# Reshaping a nanobody's interface with a DNA methylase

The target was a DNA methylase from Gammaproteobacteria, possibly a single domain of it: MGKNITAQELGIDLVQGGEGALFKWLLASFLMGKRIRAQAAVQTYQVIVDRHGRDTPGKLAACSSQELVRMLGEGGYARYDESTAVRLLALANKLMDEYGGTVSAMSAASADRREFEKRLRDFNGIGPKTAEIFMAEAGEVLF

The starting binder was a 113-residue nanobody: DVQLVESGGGLVQPGGSLRLSCAASESIFSGRSMAWYRQGPGEQRELVAVIFHFGKAFYADSVKGRFTISRDNAKNMVYLLMSNLRPEDTAVYYCNRRNRTPWGQGTQVTVSS

Modelled complex:
Amino acid sequence: MGKNITAQELGIDLVQGGEGALFKWLLASFLMGKRIRAQAAVQTYQVIVDRHGRDTPGKLAACSSQELVRMLGEGGYARYDESTAVRLLALANKLMDEYGGTVSAMSAASADRREFEKRLRDFNGIGPKTAEIFMAEAGEVLF
Amino acid sequence: DVQLVESGGGLVQPGGSLRLSCAASESIFSGRSMAWYRQGPGEQRELVAVIFHFGKAFYADSVKGRFTISRDNAKNMVYLLMSNLRPEDTAVYYCNRRNRTPWGQGTQVTVSS
């Protein structure tokens, strides 16, 4: 099994950071969980978060689908860009609608890691790979 | 080799207050969410409150507004301030890292007139 890019390598401090770090890692994990080159996923994360400042669910959800497609293109994430843009918006909106916009609230609503992973997998576009990537680092923080 | 030690329980009258403390090892505590659970006689252990390393707290509906969870990251301590206690709050209270082994021995809280 190949190595995934770590939160630290993306400048995401899950130990000292709060809700923002958790959301950024979820976003990064979502991008890395697709059949896309790791470099494109990393660059796209940096475009969305570092270049365009879309580092919270609210800020991400404020993007139009077309804006997100352009950002995905900037990062070299061209394959599946339209569906990914739709799923990113859906991810941000579902987190806000169902969990008050925070990963910690989703964790608090879950009895254990397994229930949390089930909730995570309920998001459109979050499959086993994305959940694995996310939980590899966030699991110890959240549970 | 004790990794979790709960204290501060006791006998208290309805309407009273108690402050529970939890000393945790660095390996259990650092960077992680911590929680208080309680188990009454013949009951399943239930979540009371959770606190994340950055200080955000969540509560079971049955204790919301009456209990306050807090943590001291420098001392690896978790606290539960319980106010306006009721007989149904009677239980053994456990501090834990989100329903994971190991568990401490707990501290008994008894609310009785």

Numbering runs sequentially along each chain and follows no antibody scheme. The site on the target comprised three stretches, each part helix and part loop: V15 to L22, T102 to R113, and E140 to the final residue, F143. The nanobody's CDR2 loop faced chiefly the first two, CDR1 the third, and CDR3 the second and third.

All structures and outcomes here were computed, with each swap's effect inferred from a predicted interface and never measured. Each trial modified the template, meaning the best design so far, and was compared with it.

## 1. F58I/R98S

Binder F58 lay against target S104, A105 and A108. Binder R98 hydrogen-bonded to the target backbone at S107, S110 and L142, and to the S107 side chain, while resting on F143. The binder with F58I/R98S was a far weaker predicted hit than the template. No reliable complex emerged. Serine probably could not replace arginine's long reach and several donors, though either swap could have been responsible.

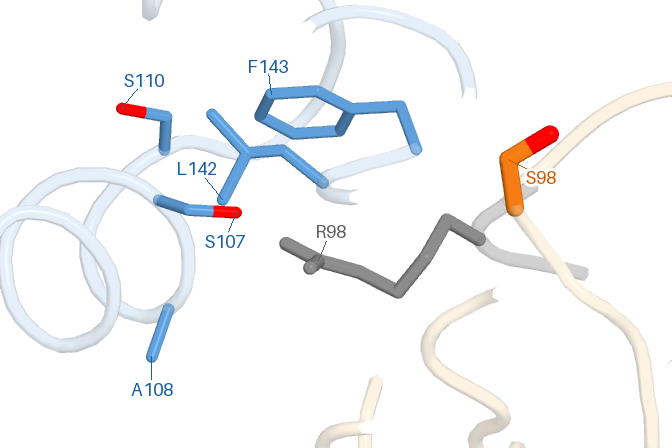
R98S, laid onto the template's pose near target S107, S110, L142 and F143, with the old side chain gray, the new one orange and target residues blue. Only one of the repeated predictions is pictured each time, with dashes for its possible hydrogen bonds; the text counts only contacts that most of the models share.

## 2. F54Q

The ring of binder F54 sat against target G18, E19 and L22. The sequence containing F54Q was predicted to bind much more loosely, and its placement was uncertain. Glycine leaves room for a ring to lie close to the backbone, and leucine offers a greasy neighbor, so flexible, polar glutamine was probably a poor match.

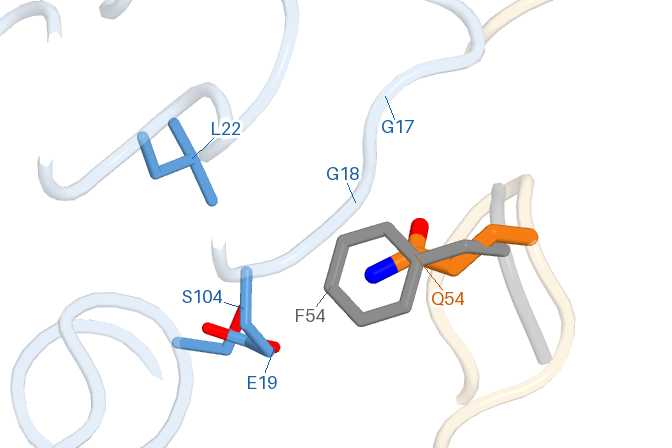
F54Q beside target G18, E19 and L22.

## 3. H53N/R98A

Binder H53 hydrogen-bonded to the backbone of target L14, V15 and G17, while R98 bridged target S107, S110 and L142. With H53N/R98A applied, modelled contact with the target weakened sharply. There was no trustworthy pose to inspect. Alanine has no side-chain donors, which again cast suspicion on losing R98, although H53N may have contributed.

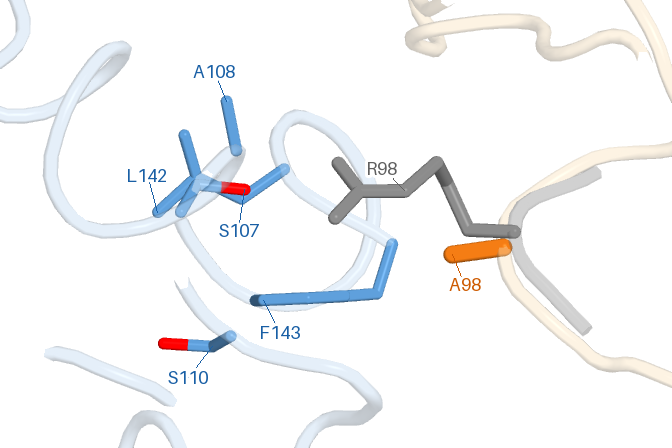
R98A, laid onto the template's pose near target S107, S110 and L142.

## 4. F54Y/F58I

Binder F54 covered target G18, E19 and L22, and F58 covered target S104, A105 and A108. As a result of F54Y/F58I, much predicted affinity was lost, and the binder found no convincing position. Isoleucine is hydrophobic but branched, so it may have fitted badly where a flat ring had lain. The added hydroxyl at 54 could not be judged separately.

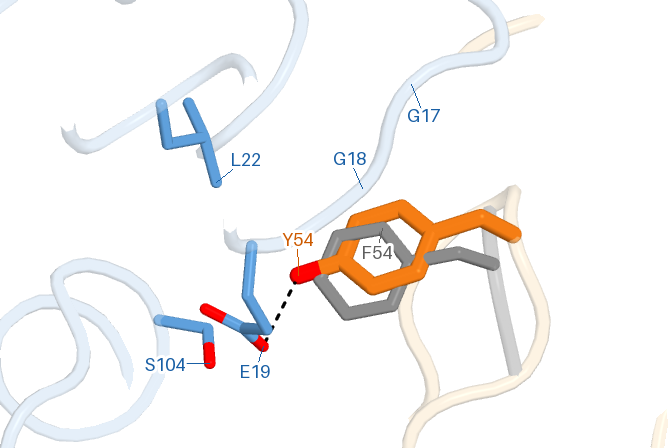
F54Y beside target G18, E19 and L22.

## 5. R32Y

Binder R32, in CDR1, formed a salt bridge with target E140. The prediction for R32Y was that recognition of the target would deteriorate. Tyrosine still leaned on E140, but without a charge to pair with it. That packing apparently did not repay the lost attraction.

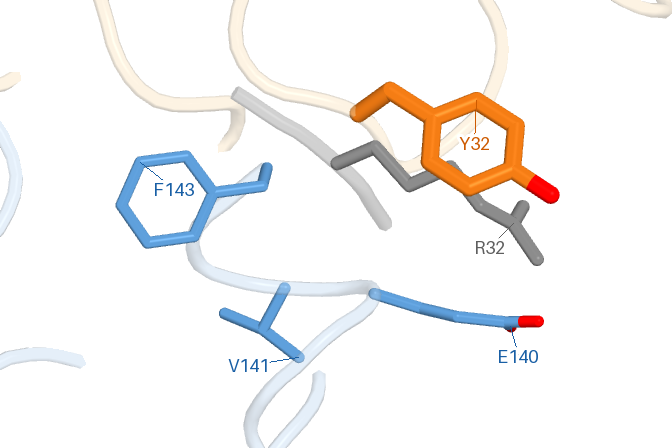
R32Y near target E140, V141 and F143.

## 6. S33A

Binder S33 hydrogen-bonded to the backbone of target L142. Predicted binding under S33A was improved, and this design became the template. The L142 bond gave way to a backbone-to-backbone hydrogen bond with target V141. A methyl group may have suited these hydrophobic neighbors better than a hydroxyl, which is costly to strip of water.

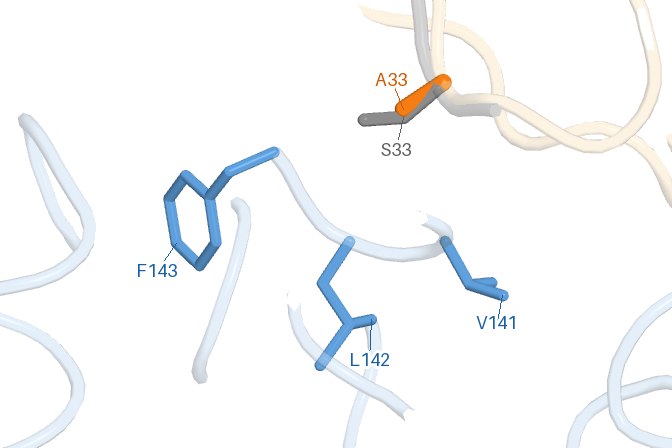
S33A near target V141, L142 and F143.

## 7. R32W/F52A

Binder R32 paired with target E140, and F52 nestled against target S104, S107 and L142. The binder with R32W/F52A was a much weaker predicted hit, with no dependable docking arrangement. Alanine presumably left a gap between two stretches of the site, while tryptophan replaced a charge with bulk. Their separate costs were unknown.

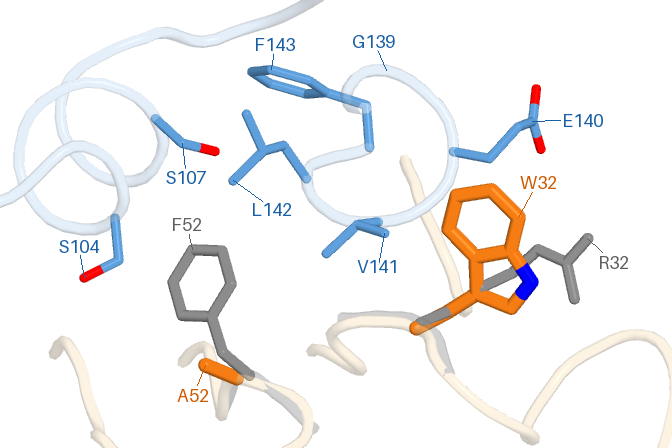
R32W/F52A, laid onto the template's pose near target S104, S107, E140 and L142.

## 8. F58L

Binder F58 spanned target S104, A105 and A108. The sequence containing F58L was predicted to bind far more loosely. Leucine reached only A108. Binder K56 gained hydrogen bonds to target T102 and S104, while H53 lost its bond to target G17. This single swap suggested that hydrophobicity was not enough at 58: the small side chains on this helix seemed to need a broad, flat cover.

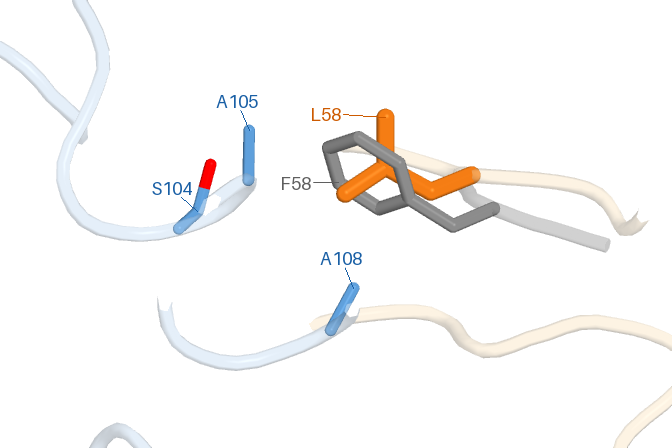
F58L beside target S104, A105 and A108.

## 9. G31D/F54Y

Binder G31 only grazed target V15 and V141, while F54 lay on target G18, E19 and L22. With G31D/F54Y applied, modelled contact weakened. Tyrosine hydrogen-bonded to E19 and kept G18 but no longer packed on L22, and aspartate pressed against V15. The bonds from binder A33 to target V141 and from H53 to target G17 disappeared. A charge beside valine or reduced hydrophobic contact could explain the decline.

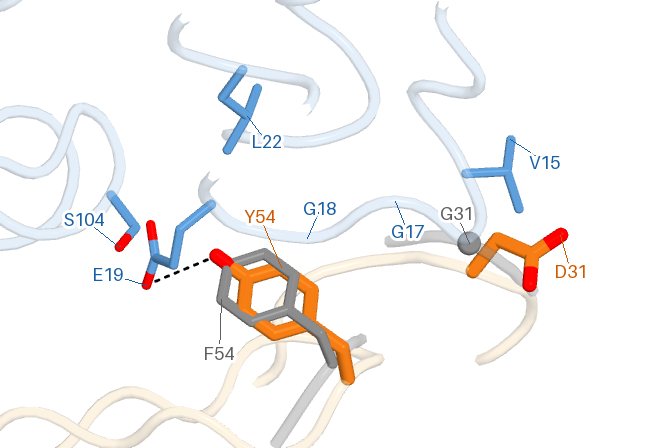
G31D/F54Y near target V15, G18, E19 and L22.

## 10. F54M/R97S

Binder F54 touched target G18, E19 and L22. Binder R97 made a salt bridge with target E140 and a hydrogen bond to the F143 backbone, though it lay near the like-charged target R113. F54M/R97S brought a large loss of predicted affinity. Methionine retained only G18, and serine made no lasting contact. Binder H53 exchanged its V15 and G17 bonds for one to target Q16, R98 released target L142, and N99 settled against target F143. Thinning two contact patches at once probably outweighed any relief from repulsion.

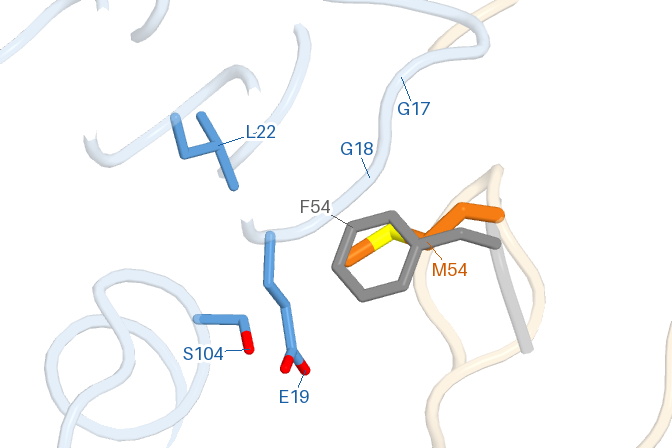
F54M beside target G18, E19 and L22.

## 11. R32H/F54W

Binder R32 held its salt bridge to target E140, and F54 covered target G18, E19 and L22. With R32H/F54W, recognition was predicted to improve, and both swaps entered the template. Tryptophan kept all three contacts and extended to target S104 and V141, whereas histidine merely brushed E140 and V141. Binder R97 gained packing on target F143, although the bonds from A33 to V141 and H53 to G17 were lost. The larger ring was the likelier source of the gain, but neither swap was tested alone.

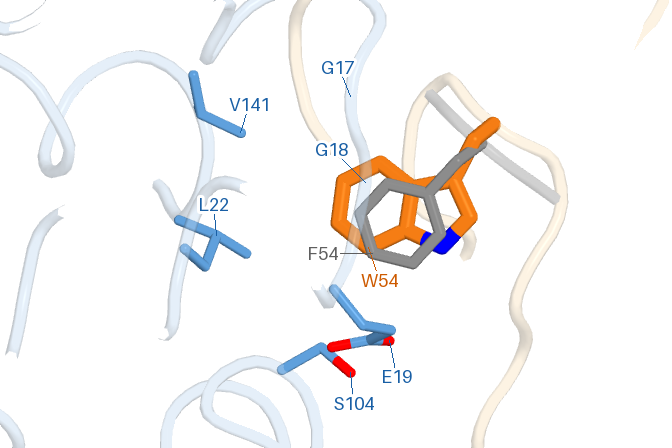
F54W among target G18, E19, L22, S104 and V141.

## 12. G31L/F52Y

Binder G31 had only fleeting contact with target E140 and V141, and F52 packed against target S104, S107 and L142. Predicted binding under G31L/F52Y was severely impaired. Yet tyrosine kept that packing and added hydrogen bonds to S107 and the backbone of S104 and A108. Leucine met target V15, and binder H32 bonded to the E140 backbone, while R97 stopped packing on target F143. These contacts did not explain so large a drop.

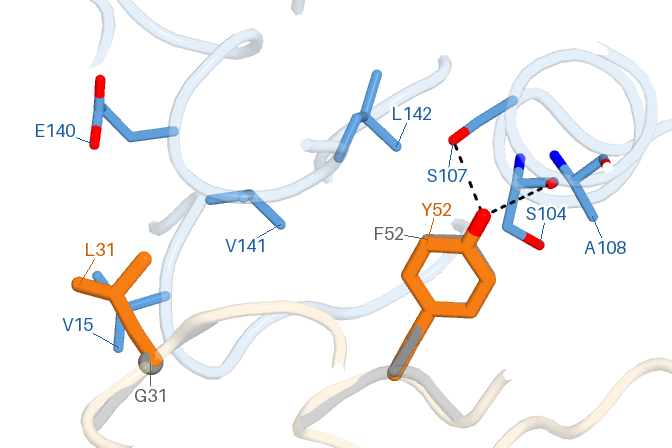
G31L/F52Y near target V15, S104, S107, A108 and L142.

## 13. F52D/F58S

Binder F52 and F58 together covered target S104, A105, S107, A108 and L142. The binder with F52D/F58S was a far weaker predicted hit and could not be placed with confidence. Two small polar residues probably left this surface uncovered, and aspartate would also have brought a charge near L142.

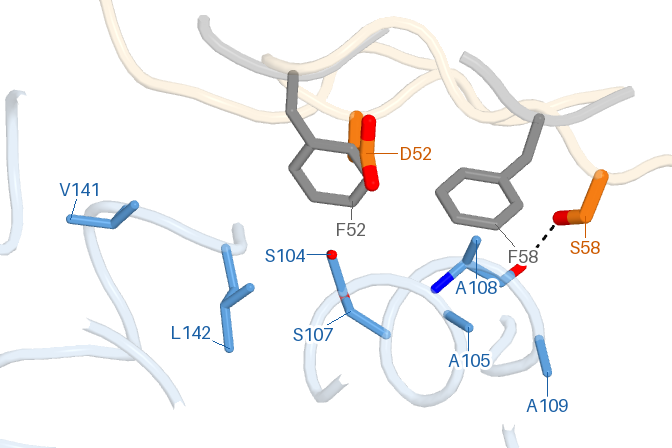
F52D/F58S near target S104, A105, S107, A108 and L142.

## 14. W54N/F58I

Binder W54 reached across target G18, E19, L22, S104 and V141, and F58 lay on target S104, A105 and A108. The sequence containing W54N/F58I was predicted to bind much more loosely, without a well-defined pose. Both swaps removed broad rings, so lost packing was a plausible cause, consistent with F54Q and F58L individually.

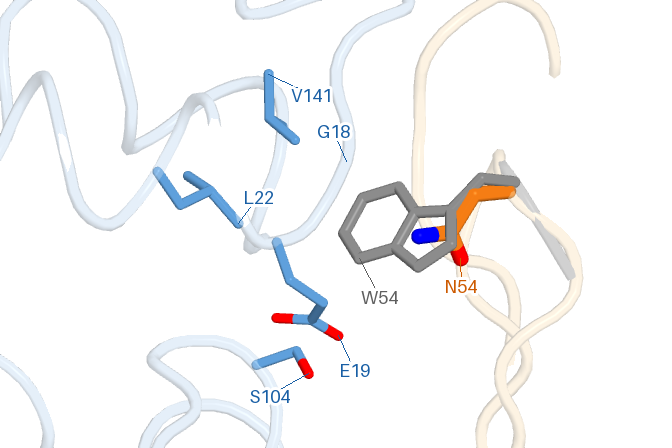
W54N, laid onto the template's pose near target G18, E19, L22, S104 and V141.

## 15. H53S/F58Y

Binder H53 packed against target V15 and bonded to its backbone, while F58 rested on target S104, A105 and A108. With H53S/F58Y applied, modelled contact strengthened, and the pair was carried forward. Serine preserved the V15 hydrogen bond. Tyrosine preserved the ring's packing and added hydrogen bonds to target T102, S104 and the A105 backbone. Binder A33 also regained its bond to target V141. A hydroxyl among polar partners plausibly helped, though the credit could not be divided between the swaps.

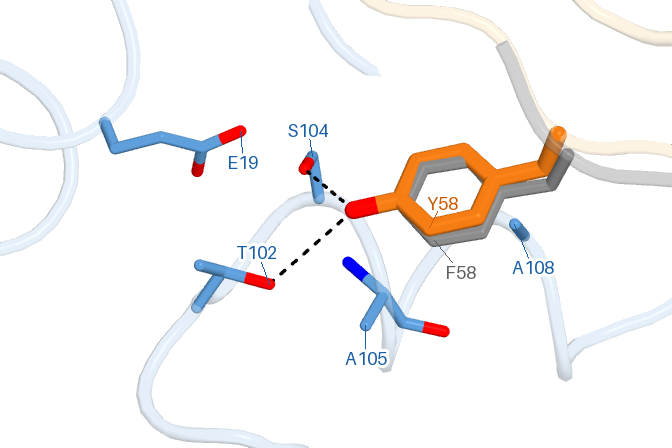
F58Y beside target T102, S104, A105 and A108.

## 16. H32K/R97H

Binder H32 skimmed target E140, V141 and F143. Binder R97 paired with E140 and both packed on and hydrogen-bonded to F143, close to target R113. As a result of H32K/R97H, predicted affinity was lost. Lysine formed a salt bridge with E140, while histidine kept the F143 contacts but had neither the salt bridge nor the charge conflict with R113. Perhaps E140 was better engaged from position 97 than from 32.

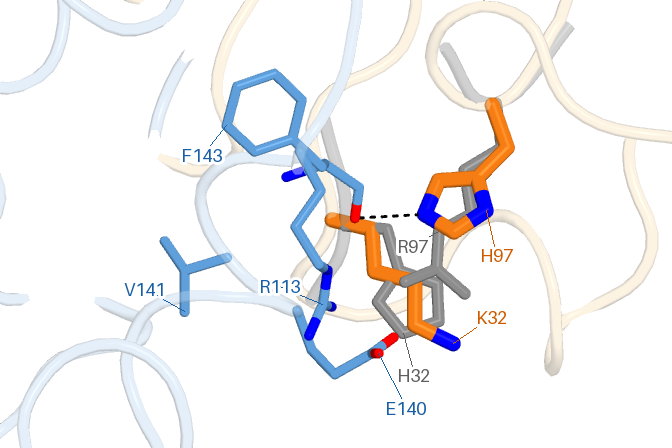
H32K/R97H near target R113, E140 and F143.

## 17. K56F/R98Q

Binder K56 lay at the fringe of target E19 and S104, while R98 held its network with target S107, S110, L142 and F143. With K56F/R98Q, recognition was predicted to deteriorate greatly, and no credible complex formed. Glutamine can donate hydrogen bonds but is shorter than arginine and uncharged, so it may have failed to span the network. The new ring at 56 could also have interfered.

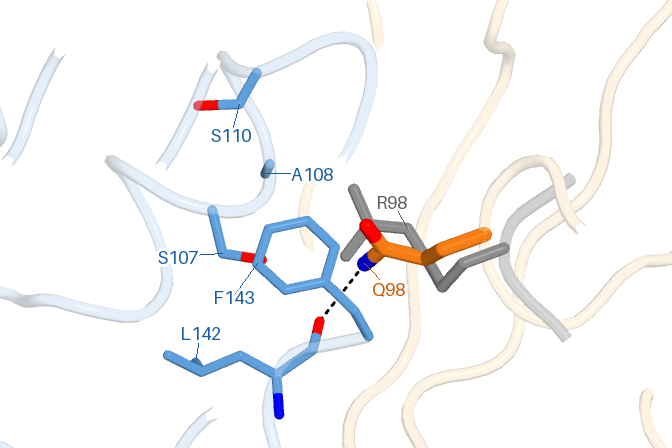
R98Q near target S107, S110, L142 and F143.

## 18. Y58R

Binder Y58 packed on target S104, A105 and A108 and hydrogen-bonded to T102, S104 and A105. Predicted binding under Y58R was strongly impaired. Arginine gained a salt bridge with target E19 and kept the T102 and S104 bonds, but lost the S104 packing and the A105 backbone bond. As with leucine, the rigid aromatic face seemed hard to replace, even with a new charge pair.

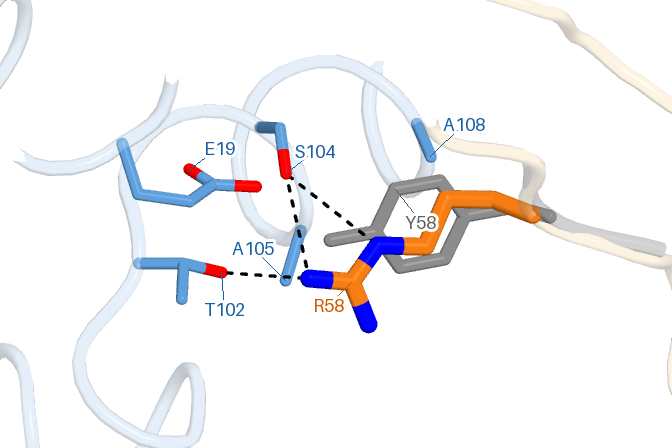
Y58R near target E19, T102, S104, A105 and A108.

## The resulting design

The best design came from trial 15 and carried R32H/S33A/H53S/F54W/F58Y. It was predicted to bind far better than the starting nanobody, with a confidently modelled interface.

Its sequence was: DVQLVESGGGLVQPGGSLRLSCAASESIFSGHAMAWYRQGPGEQRELVAVIFSWGKAYYADSVKGRFTISRDNAKNMVYLLMSNLRPEDTAVYYCNRRNRTPWGQGTQVTVSS

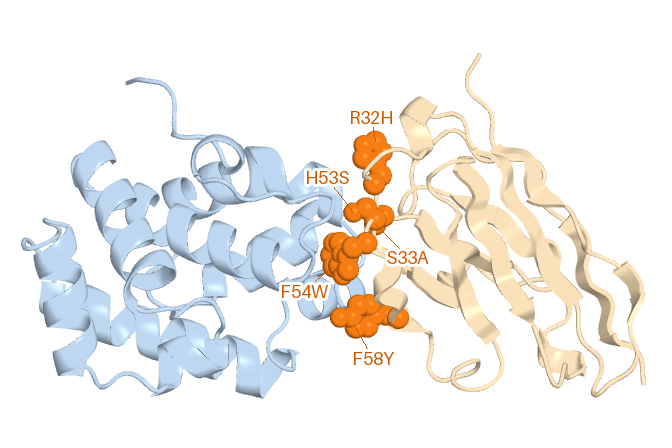
The whole final complex, with the target pale blue, the binder pale orange and side chains that differ from the start as orange spheres.

## What this target wants from a binder

The predictions favor three aromatic residues in CDR2: phenylalanine at 52 against target S104, S107 and L142, tryptophan at 54 over target G18, E19 and L22, and tyrosine at 58, covering target S104, A105 and A108 while bonding to T102. They also favor keeping two CDR3 arginines, R97 for target E140 and F143, and R98 for the backbone at target S107, S110 and L142. Support for F52 and both arginines came only from paired swaps, so it is less direct.

Small residues suit the nearby backbone contacts, with alanine at binder 33 beside target V141 and serine at 53 beside target V15. Position 32 could give up its salt bridge for histidine, at least alongside W54.

The predictions argue against non-aromatic residues at 52, 54 or 58, shortening either arginine and, more tentatively, enlarging binder G31. Extra hydrogen bonds or salt bridges did not guarantee better predicted binding, and they looked most useful when the aromatic packing stayed intact.